The target is a bacterial peptidyl-prolyl cis-trans isomerase.

Target sequence: MSLRKTSFWLITLTLAAAIVAADDNPVVVVETNFGNIRIELLPSSSPISVANFLEYVKDGFYEGTIFHRVVKGTMIQGGGFTPGLQQKKAREPIKNEARNRVKNRKGTVAMARTSGINTATAQFFINTGDNREFDHKSMDLRKFGYTVFGKVIEGMDVVELIENIKTTKRNGMRNVPSVHVVIMTVRLVD

Starting nanobody, numbered sequentially along its chain: QWQLVESGGGLVQAGGSLRLSCTASGFTLSIALVGWYRQTAGNEREWVAFISIEGKTVYADSVKGRFTISRDNAKNTVYLQMNSLKPEDTAVYYCAAEHIITTKESWGQGTPVTVSS

Backbone model:
Amino acid sequence: MSLRKTSFWLITLTLAAAIVAADDNPVVVVETNFGNIRIELLPSSSPISVANFLEYVKDGFYEGTIFHRVVKGTMIQGGGFTPGLQQKKAREPIKNEARNRVKNRKGTVAMARTSGINTATAQFFINTGDNREFDHKSMDLRKFGYTVFGKVIEGMDVVELIENIKTTKRNGMRNVPSVHVVIMTVRLVD
Amino acid sequence: QWQLVESGGGLVQAGGSLRLSCTASGFTLSIALVGWYRQTAGNEREWVAFISIEGKTVYADSVKGRFTISRDNAKNTVYLQMNSLKPEDTAVYYCAAEHIITTKESWGQGTPVTVSS
């Protein structure tokens, strides 16, 4: 009578599965002339947006871009314009992931876009308030919302410093900080 | 009373080098974001480079690897070392400083650079 030895090998499979589940989210540091902002990325919720953002980081695309748009109480937006307010040529647009229903609340990081739903490229914004108007509500163009792909984990004081810079109209653009807030580098933390 | 004066411009052959200087009077560059811009006739000013108060540098893609911005706080001066110059680098070069605490912005009057083929 041969005893089957298959049942006690299941213990080893459960240990291996537990090890695989322990990955940490990626973290980037946005280094500005006003200070550093540490952002945890959310690849489980926004895999397309996180991958897209990290490709721009890897390419050095954000270096020498500015936060060009500041709306006090709402958000700070950057990553697409040079200090001369010339738009950098970006890659192809990505699909909007706002249907993941991660909410636009103070300290979250979201993809900026034009009026079209699937038009995000490089630009991002940091929410400085609880922006319920930016949340996904329906498939309708005006209610589709903005993809949250990260959250500030350190440097919210730097974000608030930038939020409070006096703004001006420049080159036909409103809400431009009166001094440059330059992204000196964006680096992935090991 | 806040003034920036550029110098070091001129005529140079393609492949040559120039060093531009930007010296401040009436305020201290050590607490300012300082940069260089350039402008050709009929076009908007183009950003070239910035140096932060901590000495970090960023460059426009068109000049990376050829231009180097640096500062000498003891001389209240910022430099733009321009190597491997091309005819496309022909422009009037402007220095600008943004004082972080007061948020004031100052511009120089410009120094012309001509790169001949």

None of these binders was made or tested, so all structures and binding effects are predictions.

Q: What does the edit A32N, in the binder's CDR1, do to the starting design?

A: Predicted binding stays about the same. Neither Ala32 nor the larger, polar Asn32 keeps a contact with the target, which probably explains the indifference. The starting design remains the parent, meaning the best design so far, on which the next edit is made.

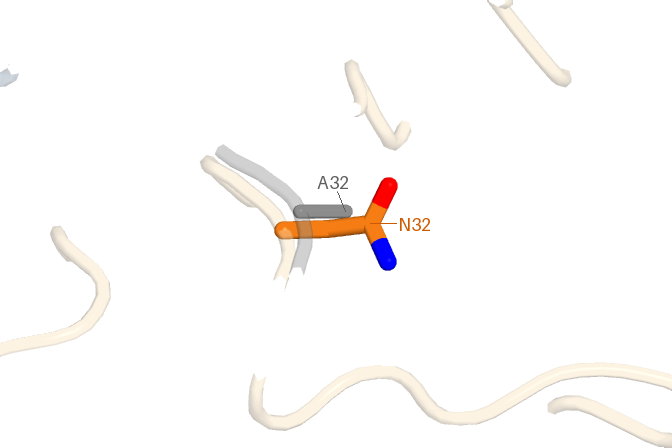
A32N, with the old side chain in gray and the new in orange; target residues, blue in close-ups, are too distant to appear here. The close-ups each come from a single predicted structure, whose polar contacts are dashed; the text goes by what most predictions agree on, which may be fewer bonds.

Q: How does V58I, in CDR2, compare with the parent?

A: It scores far below it. The binder's Val58 rests against the target's Gly64 and Met184, whereas the Ile58 variant cannot be placed reliably on the target. Glycine lets a side chain approach the backbone closely, so the fit may leave no room for even one more carbon. Val58 stays.

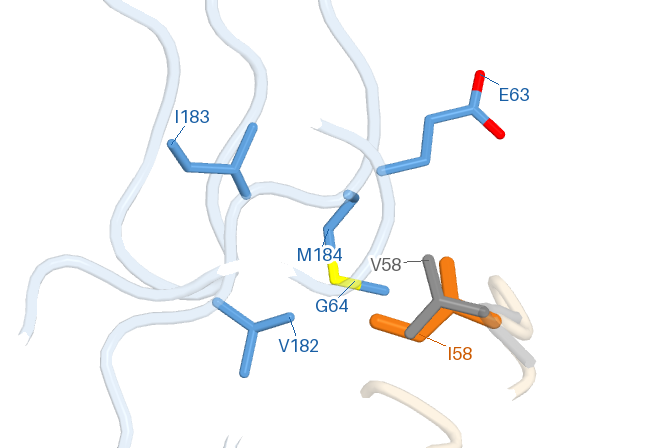
V58I beside the target's Glu63, Gly64, Val182, Ile183 and Met184.

Q: What happens when F50Y adds a hydroxyl to an aromatic ring in CDR2?

A: The variant is predicted to bind much more weakly. The binder's Phe50 lies against the target's Pro83, His180 and Val182, a largely nonpolar patch well suited to a phenyl ring. With Tyr50 the modelled complex is too uncertain to read contacts from. The hydroxyl may crowd the patch or be buried without a partner.

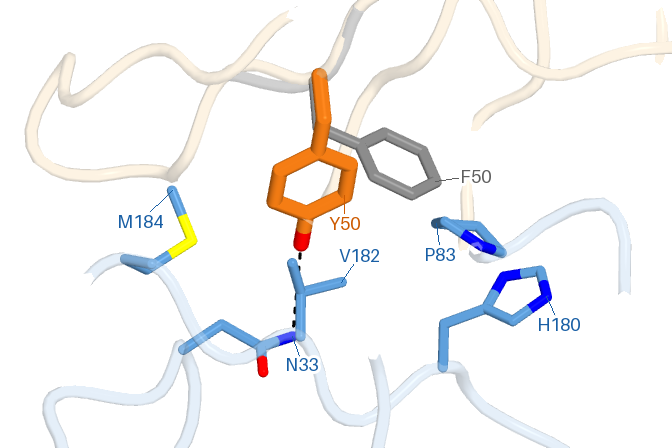
F50Y among target residues including Pro83, His180 and Val182.

Q: How does F50W fare at the same position?

A: It brings a large predicted loss. No dependable binding geometry emerges to replace the packing of Phe50. Tryptophan and tyrosine are both larger than phenylalanine and both add a polar group, so size or polarity could explain either trial. The parent keeps Phe50.

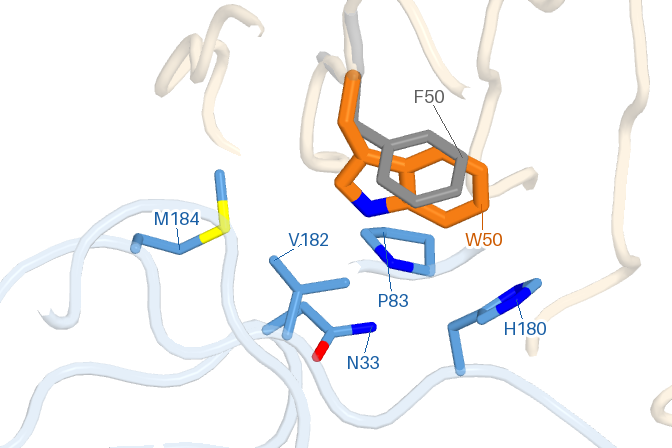
F50W laid onto the parent's pose, near the target's Pro83, His180 and Val182.

Q: What comes of T103L, in CDR3?

A: This variant is predicted to bind more tightly. The binder's Thr103 touches the target's Val179, and Leu103 holds that contact while also reaching the target's Phe34. A longer, wholly nonpolar side chain probably covers these hydrophobic residues better than threonine can. The variant becomes the parent.

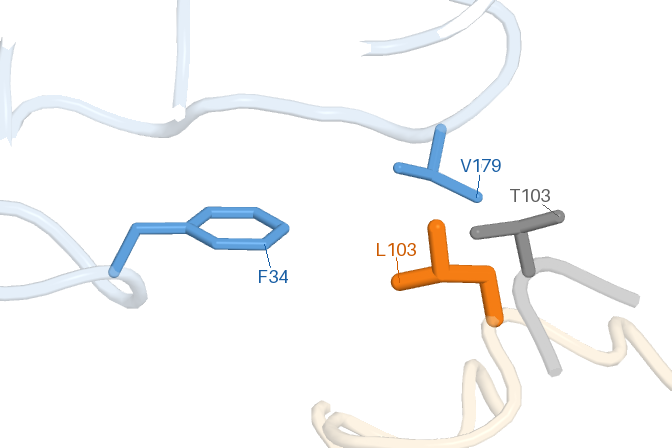
T103L with the target's Phe34 and Val179.

Q: How does the design respond to E98H, also in CDR3?

A: It underperforms the parent in silico. The binder's Glu98 sits against the target's Val179 and His180 and hydrogen-bonds to the backbone and side chain of His180. His98 only grazes these residues, and the binder's Phe50 loses its own contact with His180.

Elsewhere, the binder's Leu33 gains packing against the target's Val182 and Met184, and the binder's Glu105 forms a salt bridge to the target's Arg170. These additions apparently cannot repay the lost hold on His180, and Glu98 is retained.

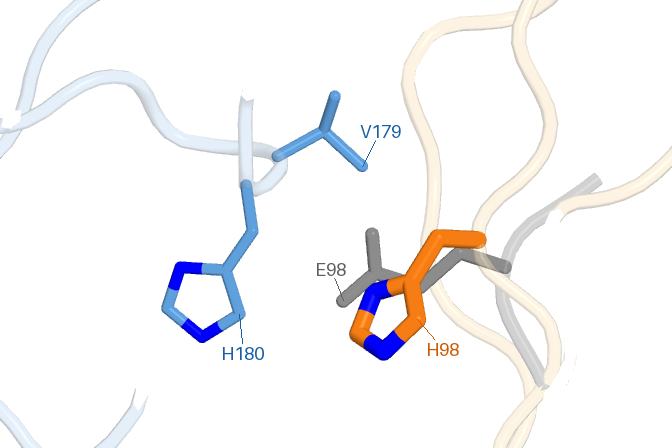
E98H next to the target's Val179 and His180.

Q: What is the effect of K56A, which shortens a CDR2 side chain to a methyl group?

A: The result is a predicted loss. The binder's Lys56 makes a salt bridge with the target's Glu31 and leans on the target's Met184. Ala56 still meets Met184 but has no charge to offer Glu31, so the missing salt bridge is the likely cost. The edit is dropped.

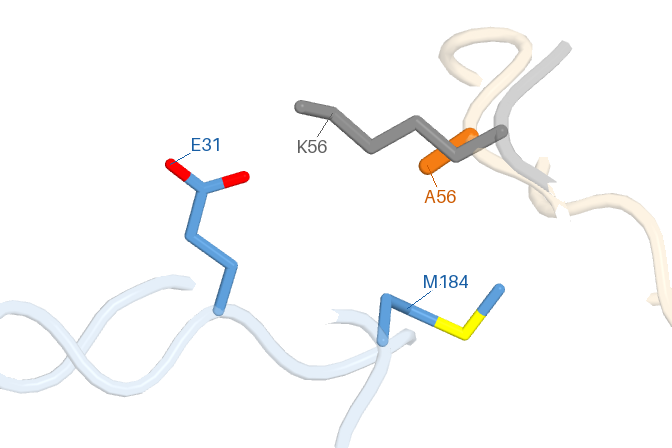
K56A with the target's Glu31 and Met184.

Q: Where does V58W stand against the parent?

A: It scores far below. In the current parent, Val58 nestles against the target's Glu63, Gly64 and Met184, while Trp58 leaves the binder's placement unresolved. Together with V58I, this suggests a tight space that suits valine and resists extra bulk.

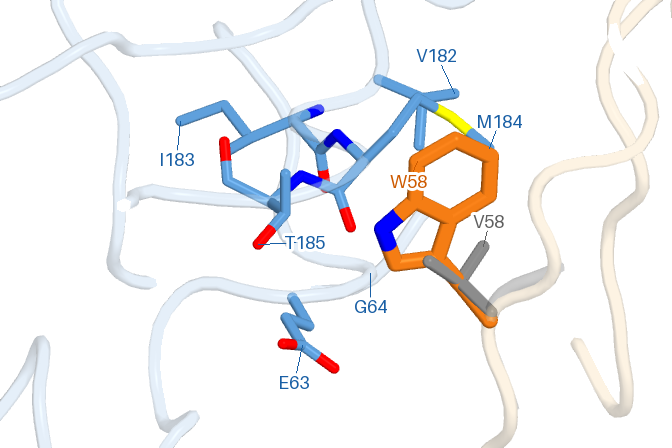
V58W overlaid on the parent's pose, with target residues including Glu63, Gly64 and Met184.

Q: What follows when I53S puts a small polar residue into CDR2?

A: The variant outperforms the parent in silico. Neither Ile53 nor Ser53 is in lasting contact with the target, so the contacts do not explain the gain. I53S is carried forward alongside T103L.

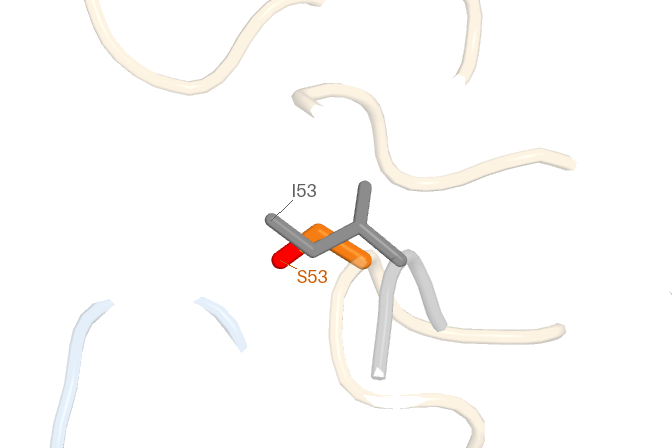
I53S, with no target residue near enough to be drawn.

Q: How does E105V, in CDR3, affect the design?

A: It gives a predicted gain. In the parent, Glu105 has no stable partner on the target, and Val105 only brushes the target's Val179. So light a touch is a thin explanation, though removing a charge near a hydrophobic patch might also help. The parent now carries I53S, T103L and E105V.

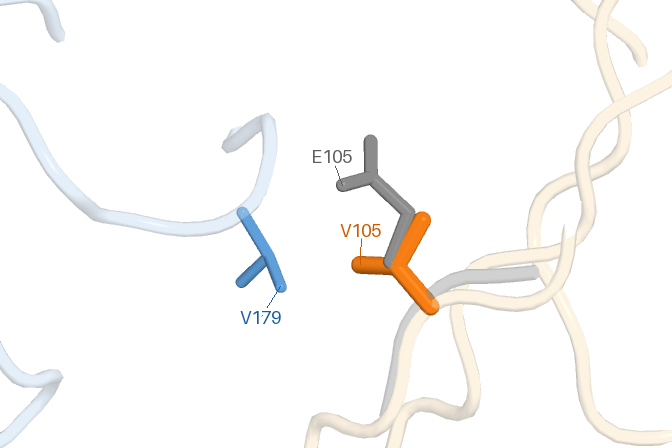
E105V near the target's Val179.

Q: What does K56Y do to this parent?

A: Binding is predicted to be much weaker. Like alanine, Tyr56 keeps the contact with the target's Met184 and gives up the salt bridge to Glu31. Both trials point to the value of the positive charge, and the bulky ring may carry a further cost. Lys56 stays.

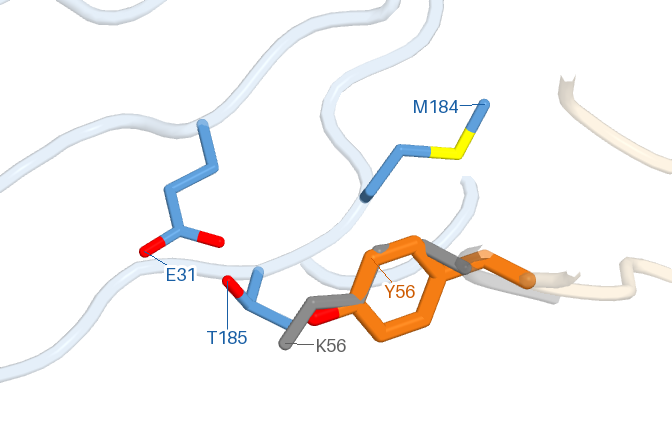
K56Y beside the target's Glu31, Met184 and Thr185.

Q: How does a charge reversal, E98K, turn out?

A: It underperforms by a wide margin in silico. The parent's Glu98 is hydrogen-bonded to the target's His180, but the Lys98 variant yields no trustworthy complex. Lysine is longer and cannot accept hydrogen bonds as a carboxylate does, which plausibly removes that anchor.

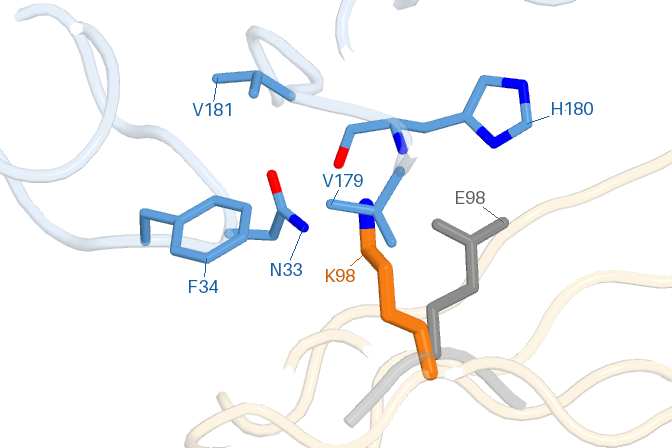
E98K placed on the parent's pose, with target residues including Phe34, Val179 and His180.

Q: And what of E98S, at the same position?

A: This too is a large predicted loss. Ser98 sustains no contact with the target, so the packing and hydrogen bonds of Glu98 disappear. The binder's Tyr37 picks up a hydrogen bond to the target's His180, evidently without making up the difference. Serine is probably too short to reach, and the parent keeps its glutamate.

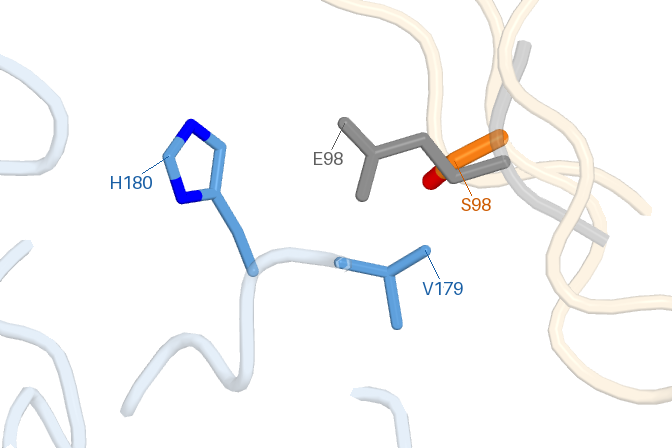
E98S with the target's Val179 and His180.

Q: What happens if L103T returns threonine to CDR3, now that Ser53 and Val105 are present?

A: The variant is predicted to bind more weakly. In this parent, Leu103 spans the target's Phe34, Ile165 and Val179, whereas Thr103 reaches only Val179. This mirrors the T103L trial and supports the idea that hydrophobic coverage matters here. Leu103 is kept.

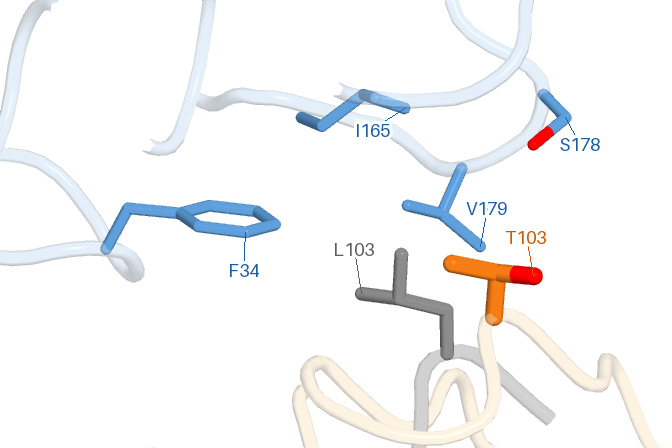
L103T among the target's Phe34, Ile165, Ser178 and Val179.

Q: How does E54D, which shortens an acidic side chain in CDR2, compare?

A: It scores about level with the parent. Neither Glu54 nor Asp54 engages the target steadily. The binder's Lys56 adds some packing against the target's Glu31, with no clear predicted benefit, so the parent is unchanged.

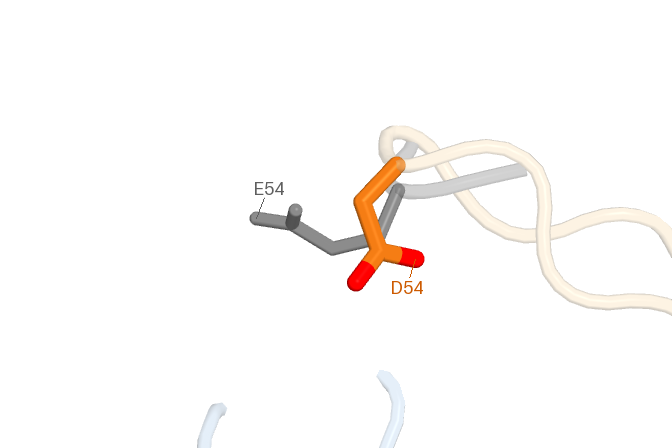
E54D, with no target residue close enough to show.

The best design overall combines I53S, T103L and E105V. It scores far above the starting design, and its interface is modelled with confidence.

Final sequence: QWQLVESGGGLVQAGGSLRLSCTASGFTLSIALVGWYRQTAGNEREWVAFISSEGKTVYADSVKGRFTISRDNAKNTVYLQMNSLKPEDTAVYYCAAEHIITLKVSWGQGTPVTVSS

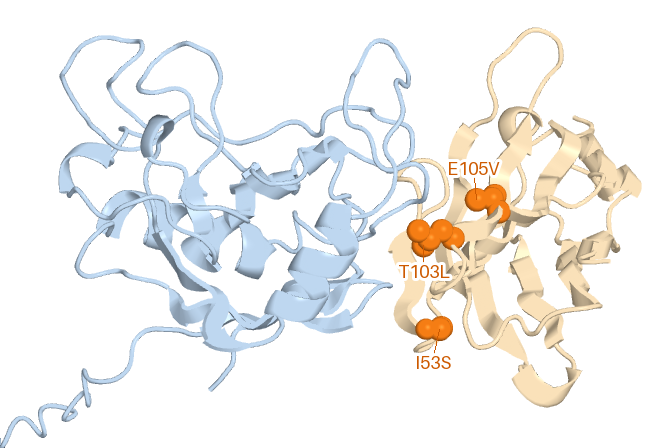
The whole final complex, with the target in pale blue, the binder in pale orange and the side chains that differ from the start as orange spheres.

Against this target, the predictions favor a close hydrophobic fit held by specific polar contacts. On the binder, that means glutamate at 98 to hydrogen-bond with the target's His180, and lysine at 56 to pair with the target's Glu31. They also favor phenylalanine at 50 against the target's Pro83, His180 and Val182, a compact valine at 58 against its Gly64 and Met184, and leucine at 103 across its Phe34, Ile165 and Val179.

The binder's Leu33, Trp47, Ser52 and Ile100 complete the modelled interface, touching the target's Asn33, Pro83, Met184 and Phe34 respectively, though no trial tests them. Serine at binder position 53 and valine at 105 are preferred for reasons the contacts leave unclear, while the edits tried at 32 and 54 make little difference. The predictions argue against enlarging the side chains at 50 or 58, removing the positive charge at 56, replacing the carboxylate at 98, or returning to a short polar threonine at 103.